Engineer: The target is a lamin tail domain-containing protein from Lentzea, possibly just one domain of it, and the binder is a 93-residue minibinder.

Target sequence: MTSSILLACLTAVMISAPAPGSSPIRVNEMAAGTTGFIELTNTGNAAVDIGGWVIRSCRNGRTTPLATFPLGTELPANAFFLVVGRDFTGTAERLLFAESIDPSGATLRNANGARIDGVGFTDNSPCREGTPSEQCAYSSLGRDSLSRDTDDNATDFTCQLTTPDQVNEMAPSSRRHLTET

Starting design: MSIEIEEYELPIDIPNPDPTSRELADAAARALAAVGVDVPPDPWMMLDADPAAGRYLLRIVLDDGAIADVRIRRSIEDGRPVFTASIRITRPR

Structure prediction before any mutation:
């Protein structure tokens, strides 16, 4: 008589659940100045209510409000939302105005003030996640084409060609979705 | 219930022959005000810009849920830019 032992408990699929207070909304791309923008994207599969959410700039070791989303604003799955400087030109399906995009970086907070995402360029930046990102002089700063977020700005952001209201062009470097049997 | 549609066409003043997105949005808000439609403060919008053709479309969701589509067209008259706004208000129910 042979007994088979099933290891079903050892073959569980590990799917990263969102952390408490997290959201699929990402700061996906930014370019500084009066012609610049901060781009949000929704990496999830359902629309998110972003009403009352705030983008904040990160100058001098503190944050200040840059833009607040009107109540009732939704961001559909895989859609983009731009917050743009006063001299911005171009097409955007979802657009809010600021005066100028501060070059110091950005953080996104939900309606309750909880941090959702951010990018900073110095060790002291209140907008930094993990190691600071490089800063771009002549292009935009953006995530890869999958808008991945490892909570490490230096890993997640690179200087790249500006793609407002579009998927970023930088190819993903690697991705781990593991199923162990 | 029926969908109600209002349409207007009027000249608008935009001094810059190649307007920024802010200048277009401000002109659209002035055009809407001229036909009795108030734009909420700091609205978000859709903007489709074709500056080579001198054609712009702004779509603004109003406080009552109506959709304001403002088509701005640049033409040249006597060597000067002239802008016209075509407005379509679509009201649900």
């Amino acid at each position: 008589m042979t007994s088979s032992i099933l290891l079903a408990c050892l073959t569980a699929v590990m799917i990263s659940a969102p952390a408490p207070g997290s959201s699929p909304i990402r700061v996906n791309e930014m370019a500084a100045g009066t012609t610049g923008f901060i781009e949000l994207t929704n990496t999830g599969n359902a629309a998110v209510d972003i009403g009352g959410w705030v983008i904040r700039s990160c100058r001098n070791g503190r944050t200040t409000p840059l833009a607040t989303f009107p109540l009732g604003t939704e961001l559909p799955a895989n859609a983009f939302f731009l917050v743009v400087g006063r001299d911005f030109t171009g097409t955007a399906e979802r657009l809010l105005f600021a005066e100028s995009i501060d070059p110091s970086g950005a953080t996104l907070r939900n309606a309750n003030g909880a941090r959702i995402d951010g990018v900073g360029f110095t060790d002291n930046s209140p907008c930094r996640e993990g190691t600071p990102s490089e800063q771009c002089a002549y292009s935009s700063l953006g995530r890869d084409s999958l808008s991945r977020d490892t909570d490490d700005n230096a890993t997640d952001f690179t200087c790249q060609l500006t793609t407002p209201d579009q998927v970023n062009e930088m190819a993903p470097s690697s991705r781990r979705h593991l199923t162990e049997t | 219930m029926s969908i109600e549609i209002e349409e207007y066409e009027l000249p608008i003043d935009i001094p810059n022959p190649d307007p920024t997105s802010r200048e277009l949005a401000d002109a659209a808000a002035r055009a809407l005000a001229a036909v009795g439609v108030d734009v909420p403060p700091d609205p978000w919008m859709m903007l489709d810009a074709d500056p080579a053709a001198g054609r712009y479309l702004l779509r603004i969701v109003l406080d009552d849920g109506a959709i304001a589509d403002v088509r701005i067209r640049r033409s040249i008259e006597d060597g000067r830019p002239v802008f016209t706004a075509s407005i379509r208000i679509t009201r649900p129910r």

Where do they meet?

Analyst: Mainly along the target's R86 to E99 stretch, a loop running into a strand. The binder's second strand pairs with target A92 and L95 through backbone hydrogen bonds, its first helix covers target F88 and F97, and its W44 lies against target F81 and R94. All structures and outcomes here are a model's predictions, plausible but unverified by measurement.

Engineer: What does R to S at position 22, in the binder's first helix, do?

Analyst: Predicted binding is about the same. Serine keeps arginine's contacts with target R86 and F97 and adds a hydrogen bond to the R86 backbone, so a long side chain seems dispensable here. The starting sequence remains the working design.

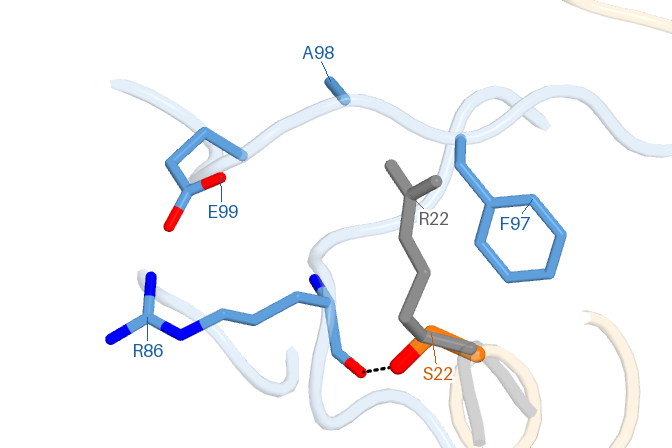
R to S at position 22 near target R86 and F97, with the old side chain gray, the new one orange and target residues blue. The close-ups each come from a single predicted structure, whose polar contacts are dashed; the text follows the consensus of the predictions, so the two can differ.

Engineer: How about S to F at position 21, L to P at 47 and D to S at 48?

Analyst: Predicted affinity falls sharply, with no reliable placement of the binder. S21 normally hydrogen-bonds to target F88, L47 pairs with A92, and D48 bonds to T91. Phenylalanine may crowd the helix and proline disrupt strand pairing, but the effects cannot be separated.

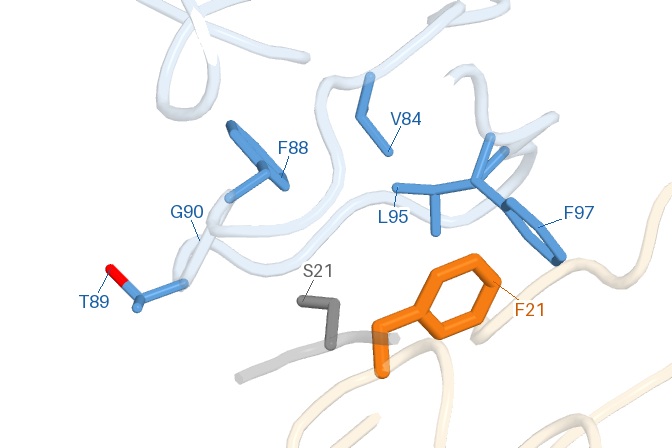
S to F at position 21, near target F88, L95 and F97.

Engineer: And S to E at position 21 alone?

Analyst: It is computed to be highly unfavorable, and the pose becomes uncertain. Serine nestles against target F88 and F97, where a longer, charged side chain probably has no room.

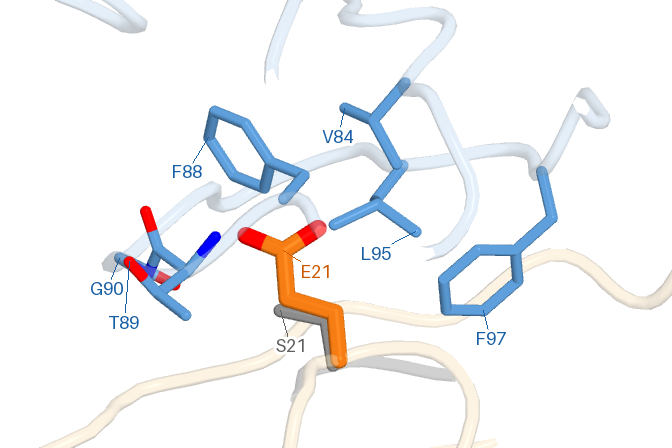
S to E at position 21, overlaid on the earlier pose, near target F88 and F97.

Engineer: What about D to N at position 42, in the loop before the second strand?

Analyst: Predicted binding is stronger. Aspartate only grazes target P70 and L96, while asparagine hydrogen-bonds to the F97 backbone. A neutral amide that can donate a hydrogen bond plausibly suits this strand edge better. This variant becomes the working design.

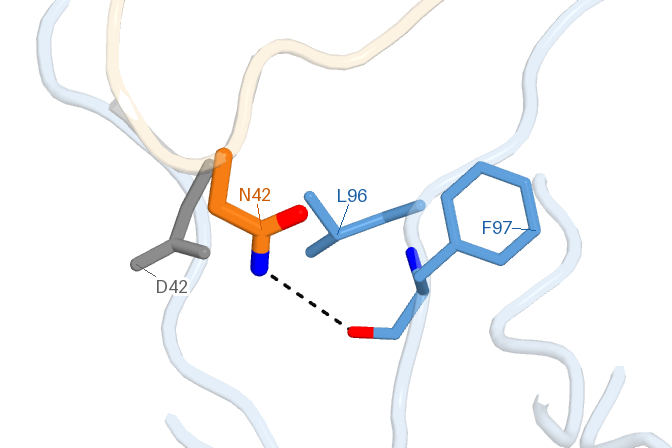
D to N at position 42, beside target L96 and F97.

Engineer: What happens with R to Y at position 22?

Analyst: Predicted affinity drops steeply, and no dependable pose emerges. A rigid ring may fit between target R86 and F97 less easily than flexible arginine, though that is only an inference.

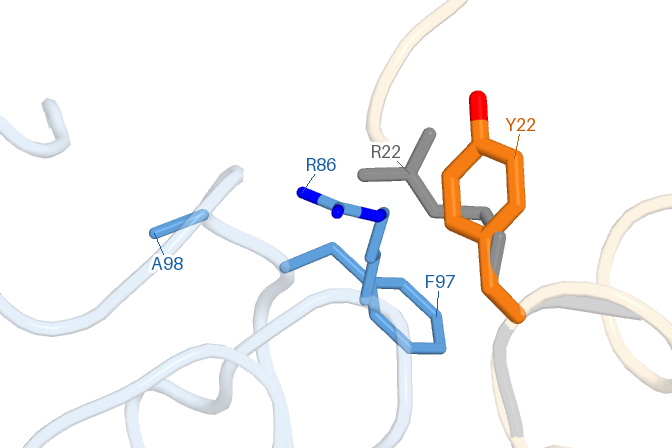
R to Y at position 22, overlaid on the earlier pose, near target R86 and F97.

Engineer: And A to L at position 49, in the second strand?

Analyst: Predicted binding is much weaker. Leucine touches target T89, but alanine's backbone hydrogen bond to T91 disappears. Binder S21 also loses its backbone pairing and packing with target F88, suggesting a disturbance that reaches the helix.

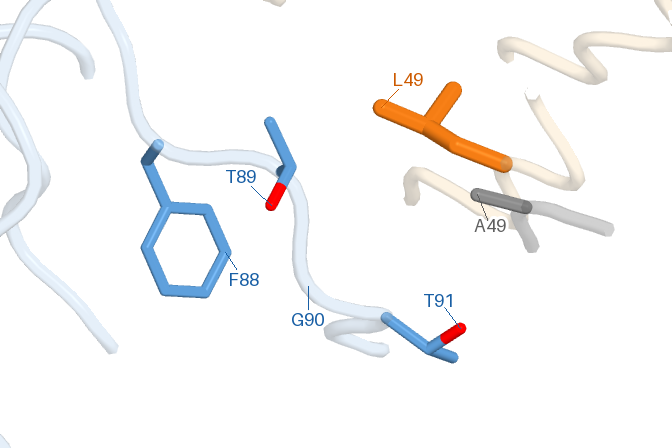
A to L at position 49, beside target T89, G90 and T91.

Engineer: What if S to T at position 21, R to M at 22 and L to R at 47 come together?

Analyst: The combination is computed to be strongly unfavorable and cannot be placed with confidence. It alters the helix contacts with target F88 and F97 and puts a charge where leucine meets L95. Any of these could be responsible.

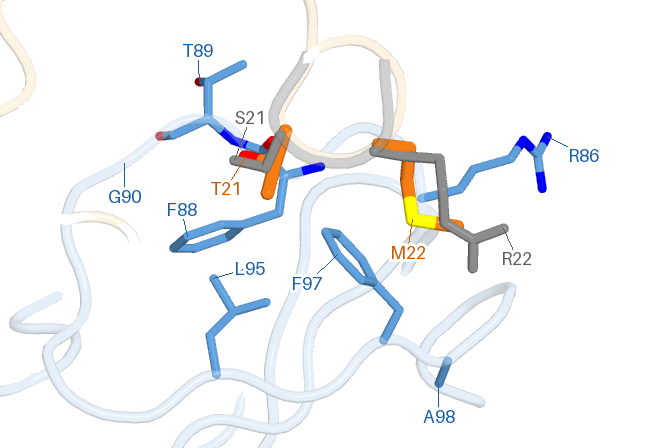
S to T at position 21 and R to M at 22, overlaid on the earlier pose, near target R86, F88 and F97.

Engineer: How does D to E at position 48 fare?

Analyst: Predicted affinity falls a long way, leaving the pose unresolved. Aspartate hydrogen-bonds to target T91. The extra methylene may spoil that geometry or bring the negative charge nearer target E93.

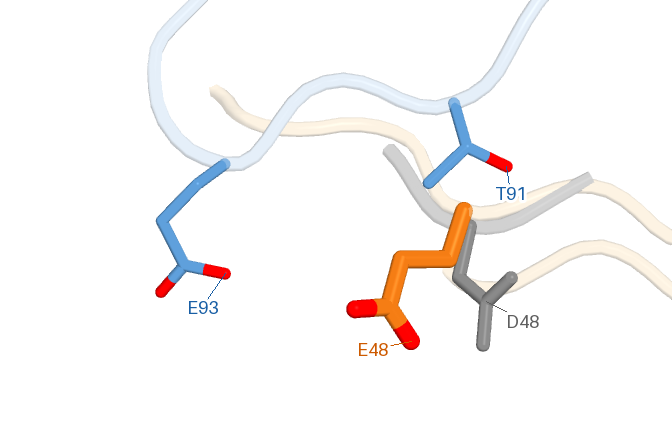
D to E at position 48, overlaid on the earlier pose, near target T91 and E93.

Engineer: What about R to F at position 22, N to K at 42 and A to Y at 49?

Analyst: Predicted binding is far weaker, with no trustworthy pose. The replaced residues contact target R86, F97 and T91, and the loss cannot be assigned to any single substitution.

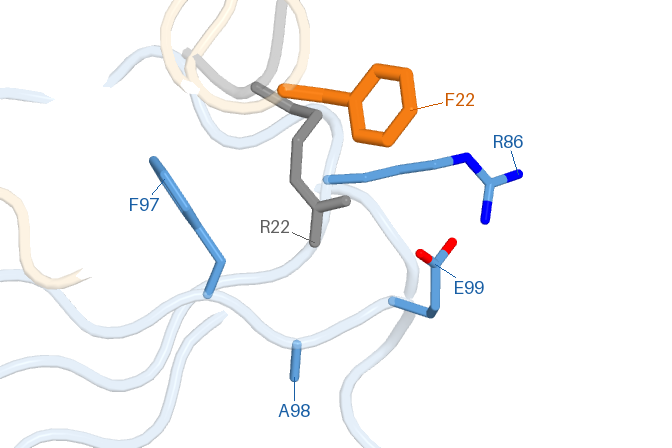
R to F at position 22, near target R86, F97 and E99.

Engineer: And R to Y at position 22, A to L at 25 and D to N at 48?

Analyst: This variant is computed to be unfavorable. Y22 still rests on target R86 and F97, so tyrosine can fit in some settings. L25 touches F97 as alanine does, while N48 only brushes T91. Losing the T91 hydrogen bond may contribute, but nothing isolates it.

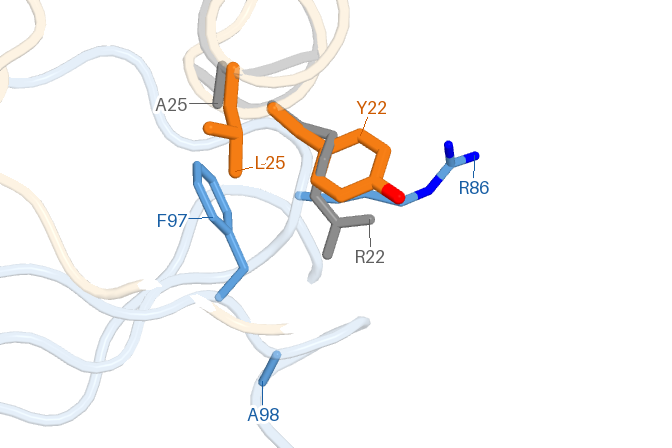
R to Y at position 22 and A to L at 25, near target R86 and F97.

Engineer: What does P to L at position 19, in the loop before the first helix, do?

Analyst: Predicted affinity falls. Proline skims target T89, and leucine makes no lasting contact. So small a change in contacts explains little, though proline's rigidity may help position the helix.

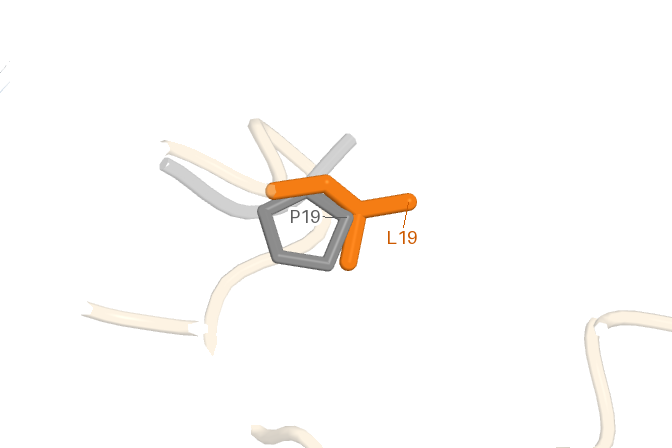
P to L at position 19, with no target residue close enough to draw.

Engineer: How about V to A at position 35, M to L at 45 and D to R at 48?

Analyst: Predicted affinity rises, making this the working design. Position 35, in the helix, stays clear of the target. L45 keeps the backbone pairing with target L95 and leans on that residue instead of F97, which binder N42 now touches. R48 trades the T91 hydrogen bond for packing there and a salt bridge with target E93. Charge pairing is a plausible contributor, but the gain belongs to the group.

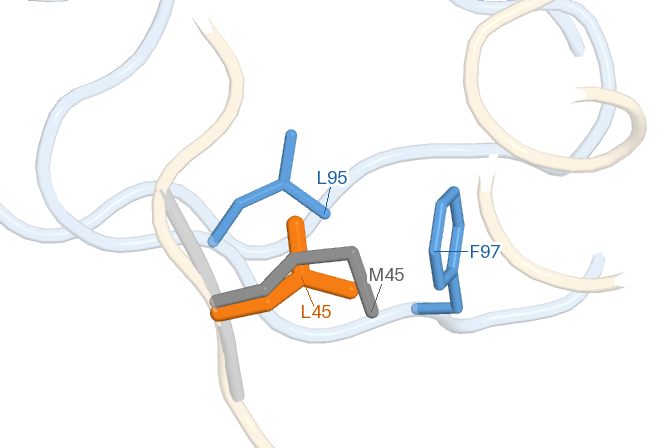
M to L at position 45, beside target L95 and F97.

Engineer: And A to Y at position 49 by itself?

Analyst: It is computed to be favorable and is carried forward. Tyrosine only grazes target T91, without alanine's backbone hydrogen bond, and binder N42 and R48 lose their packing on F97 and T91. However, binder S21 gains a hydrogen bond to the target's G90 backbone. Since leucine here weakens the S21 contacts, position 49 may act indirectly, through how the helix seats.

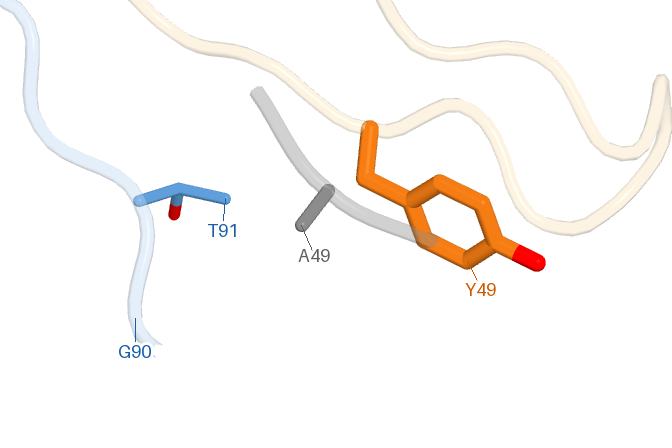
A to Y at position 49, beside target G90 and T91.

Engineer: What happens with M to P at position 46?

Analyst: Predicted binding is much weaker, and the model settles on no pose. Methionine lies against target E93, between the binder residues that pair with L95 and A92. Proline lacks an amide hydrogen and probably distorts this strand.

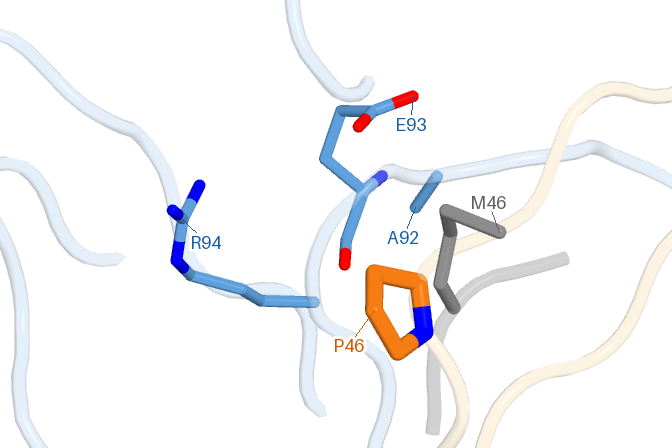
M to P at position 46, overlaid on the earlier pose, near target A92, E93 and R94.

Engineer: What about S to N at position 21, R to Q at 22 and L to V at 45?

Analyst: Predicted affinity plunges, with no credible placement. In the working design, R22 also bonds to the target's A98 backbone and forms a salt bridge with E99, which neutral glutamine cannot reproduce. Crowding at 21 or altered strand contact at 45 could matter as much.

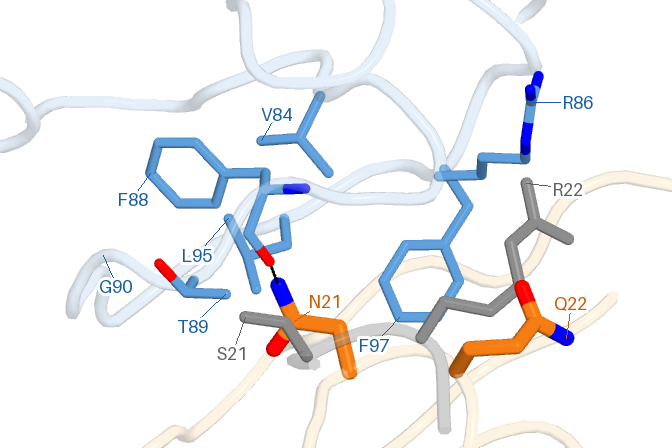
S to N at position 21 and R to Q at 22, near target R86, F88 and F97.

Engineer: And S to A at position 21?

Analyst: Predicted binding is essentially unchanged, and the working design keeps serine. Alanine gives up the hydroxyl's bonds to target F88 and G90 but retains backbone pairing with F88 and contact with F88 and F97. Small size appears to matter more than the hydroxyl.

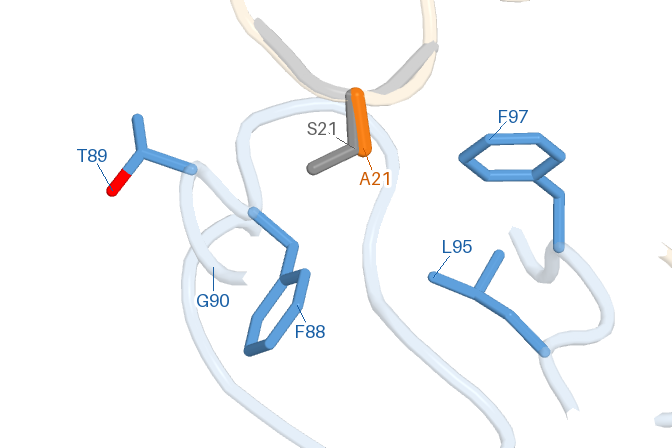
S to A at position 21, near target F88, G90 and F97.

Engineer: What of S to V at that position?

Analyst: That substitution is computed to be very unfavorable, and the pose is no longer dependable. Valine's branch probably crowds the space by target F88 and F97 that serine and alanine fit.

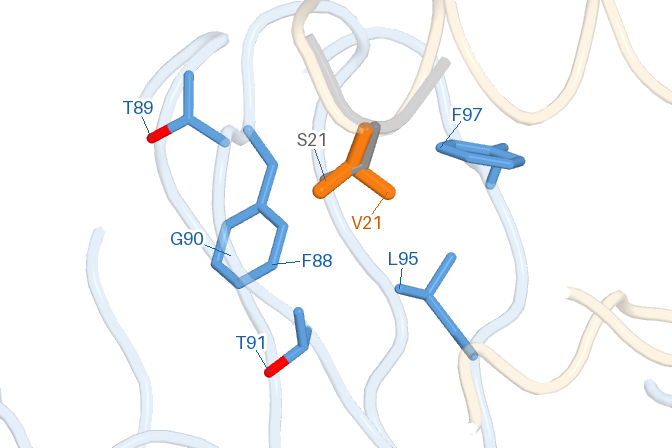
S to V at position 21, overlaid on the earlier pose, near target F88, L95 and F97.

Engineer: And P to M at position 43?

Analyst: Predicted affinity falls greatly, with no well-defined complex. Proline makes only glancing contact with target P70, L95 and L96, so it may matter more for shaping the loop that presents binder W44.

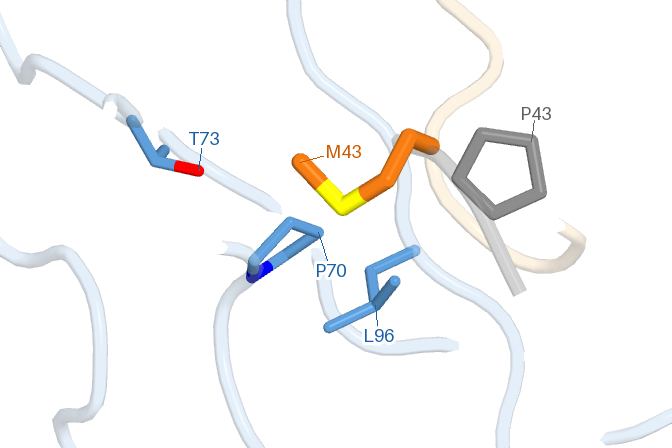
P to M at position 43, overlaid on the earlier pose, near target P70, T73 and L96.

Engineer: Which design comes out best?

Analyst: The one carrying V to A at position 35, D to N at 42, M to L at 45, D to R at 48 and A to Y at 49. Its predicted binding is far stronger than the start's, and its interface is modelled confidently.

Final design: MSIEIEEYELPIDIPNPDPTSRELADAAARALAAAGVDVPPNPWLMLRYDPAAGRYLLRIVLDDGAIADVRIRRSIEDGRPVFTASIRITRPR

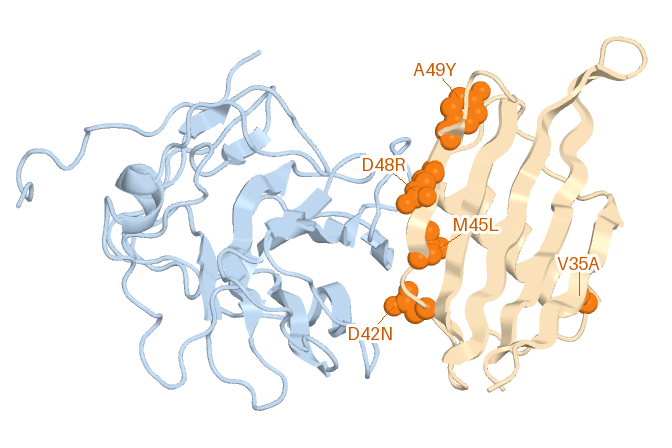
The final complex, with the target pale blue, the binder pale orange and side chains that differ from the start as orange spheres.

Engineer: So what does this target want from a binder?

Analyst: The predictions favor a strand and a helix working together. Binder L45 and L47 pair their backbones with target L95 and A92, while the large aromatic W44 covers target P70, T73, F81, R94 and L96. The helix needs serine or alanine at 21 against target F88 and F97, with A25 also meeting F97. Arginines at 22 and 48 complement target E99 and E93, although serine at 22 is tolerated in the starting design. Asparagine at 42 and tyrosine at 49 are favored despite lacking firm contacts in the final model.

The predictions argue against larger or branched side chains at 21, tyrosine at 22, proline within the pairing strand, glutamate at 48, leucine at 49, and replacing the loop prolines at 19 and 43.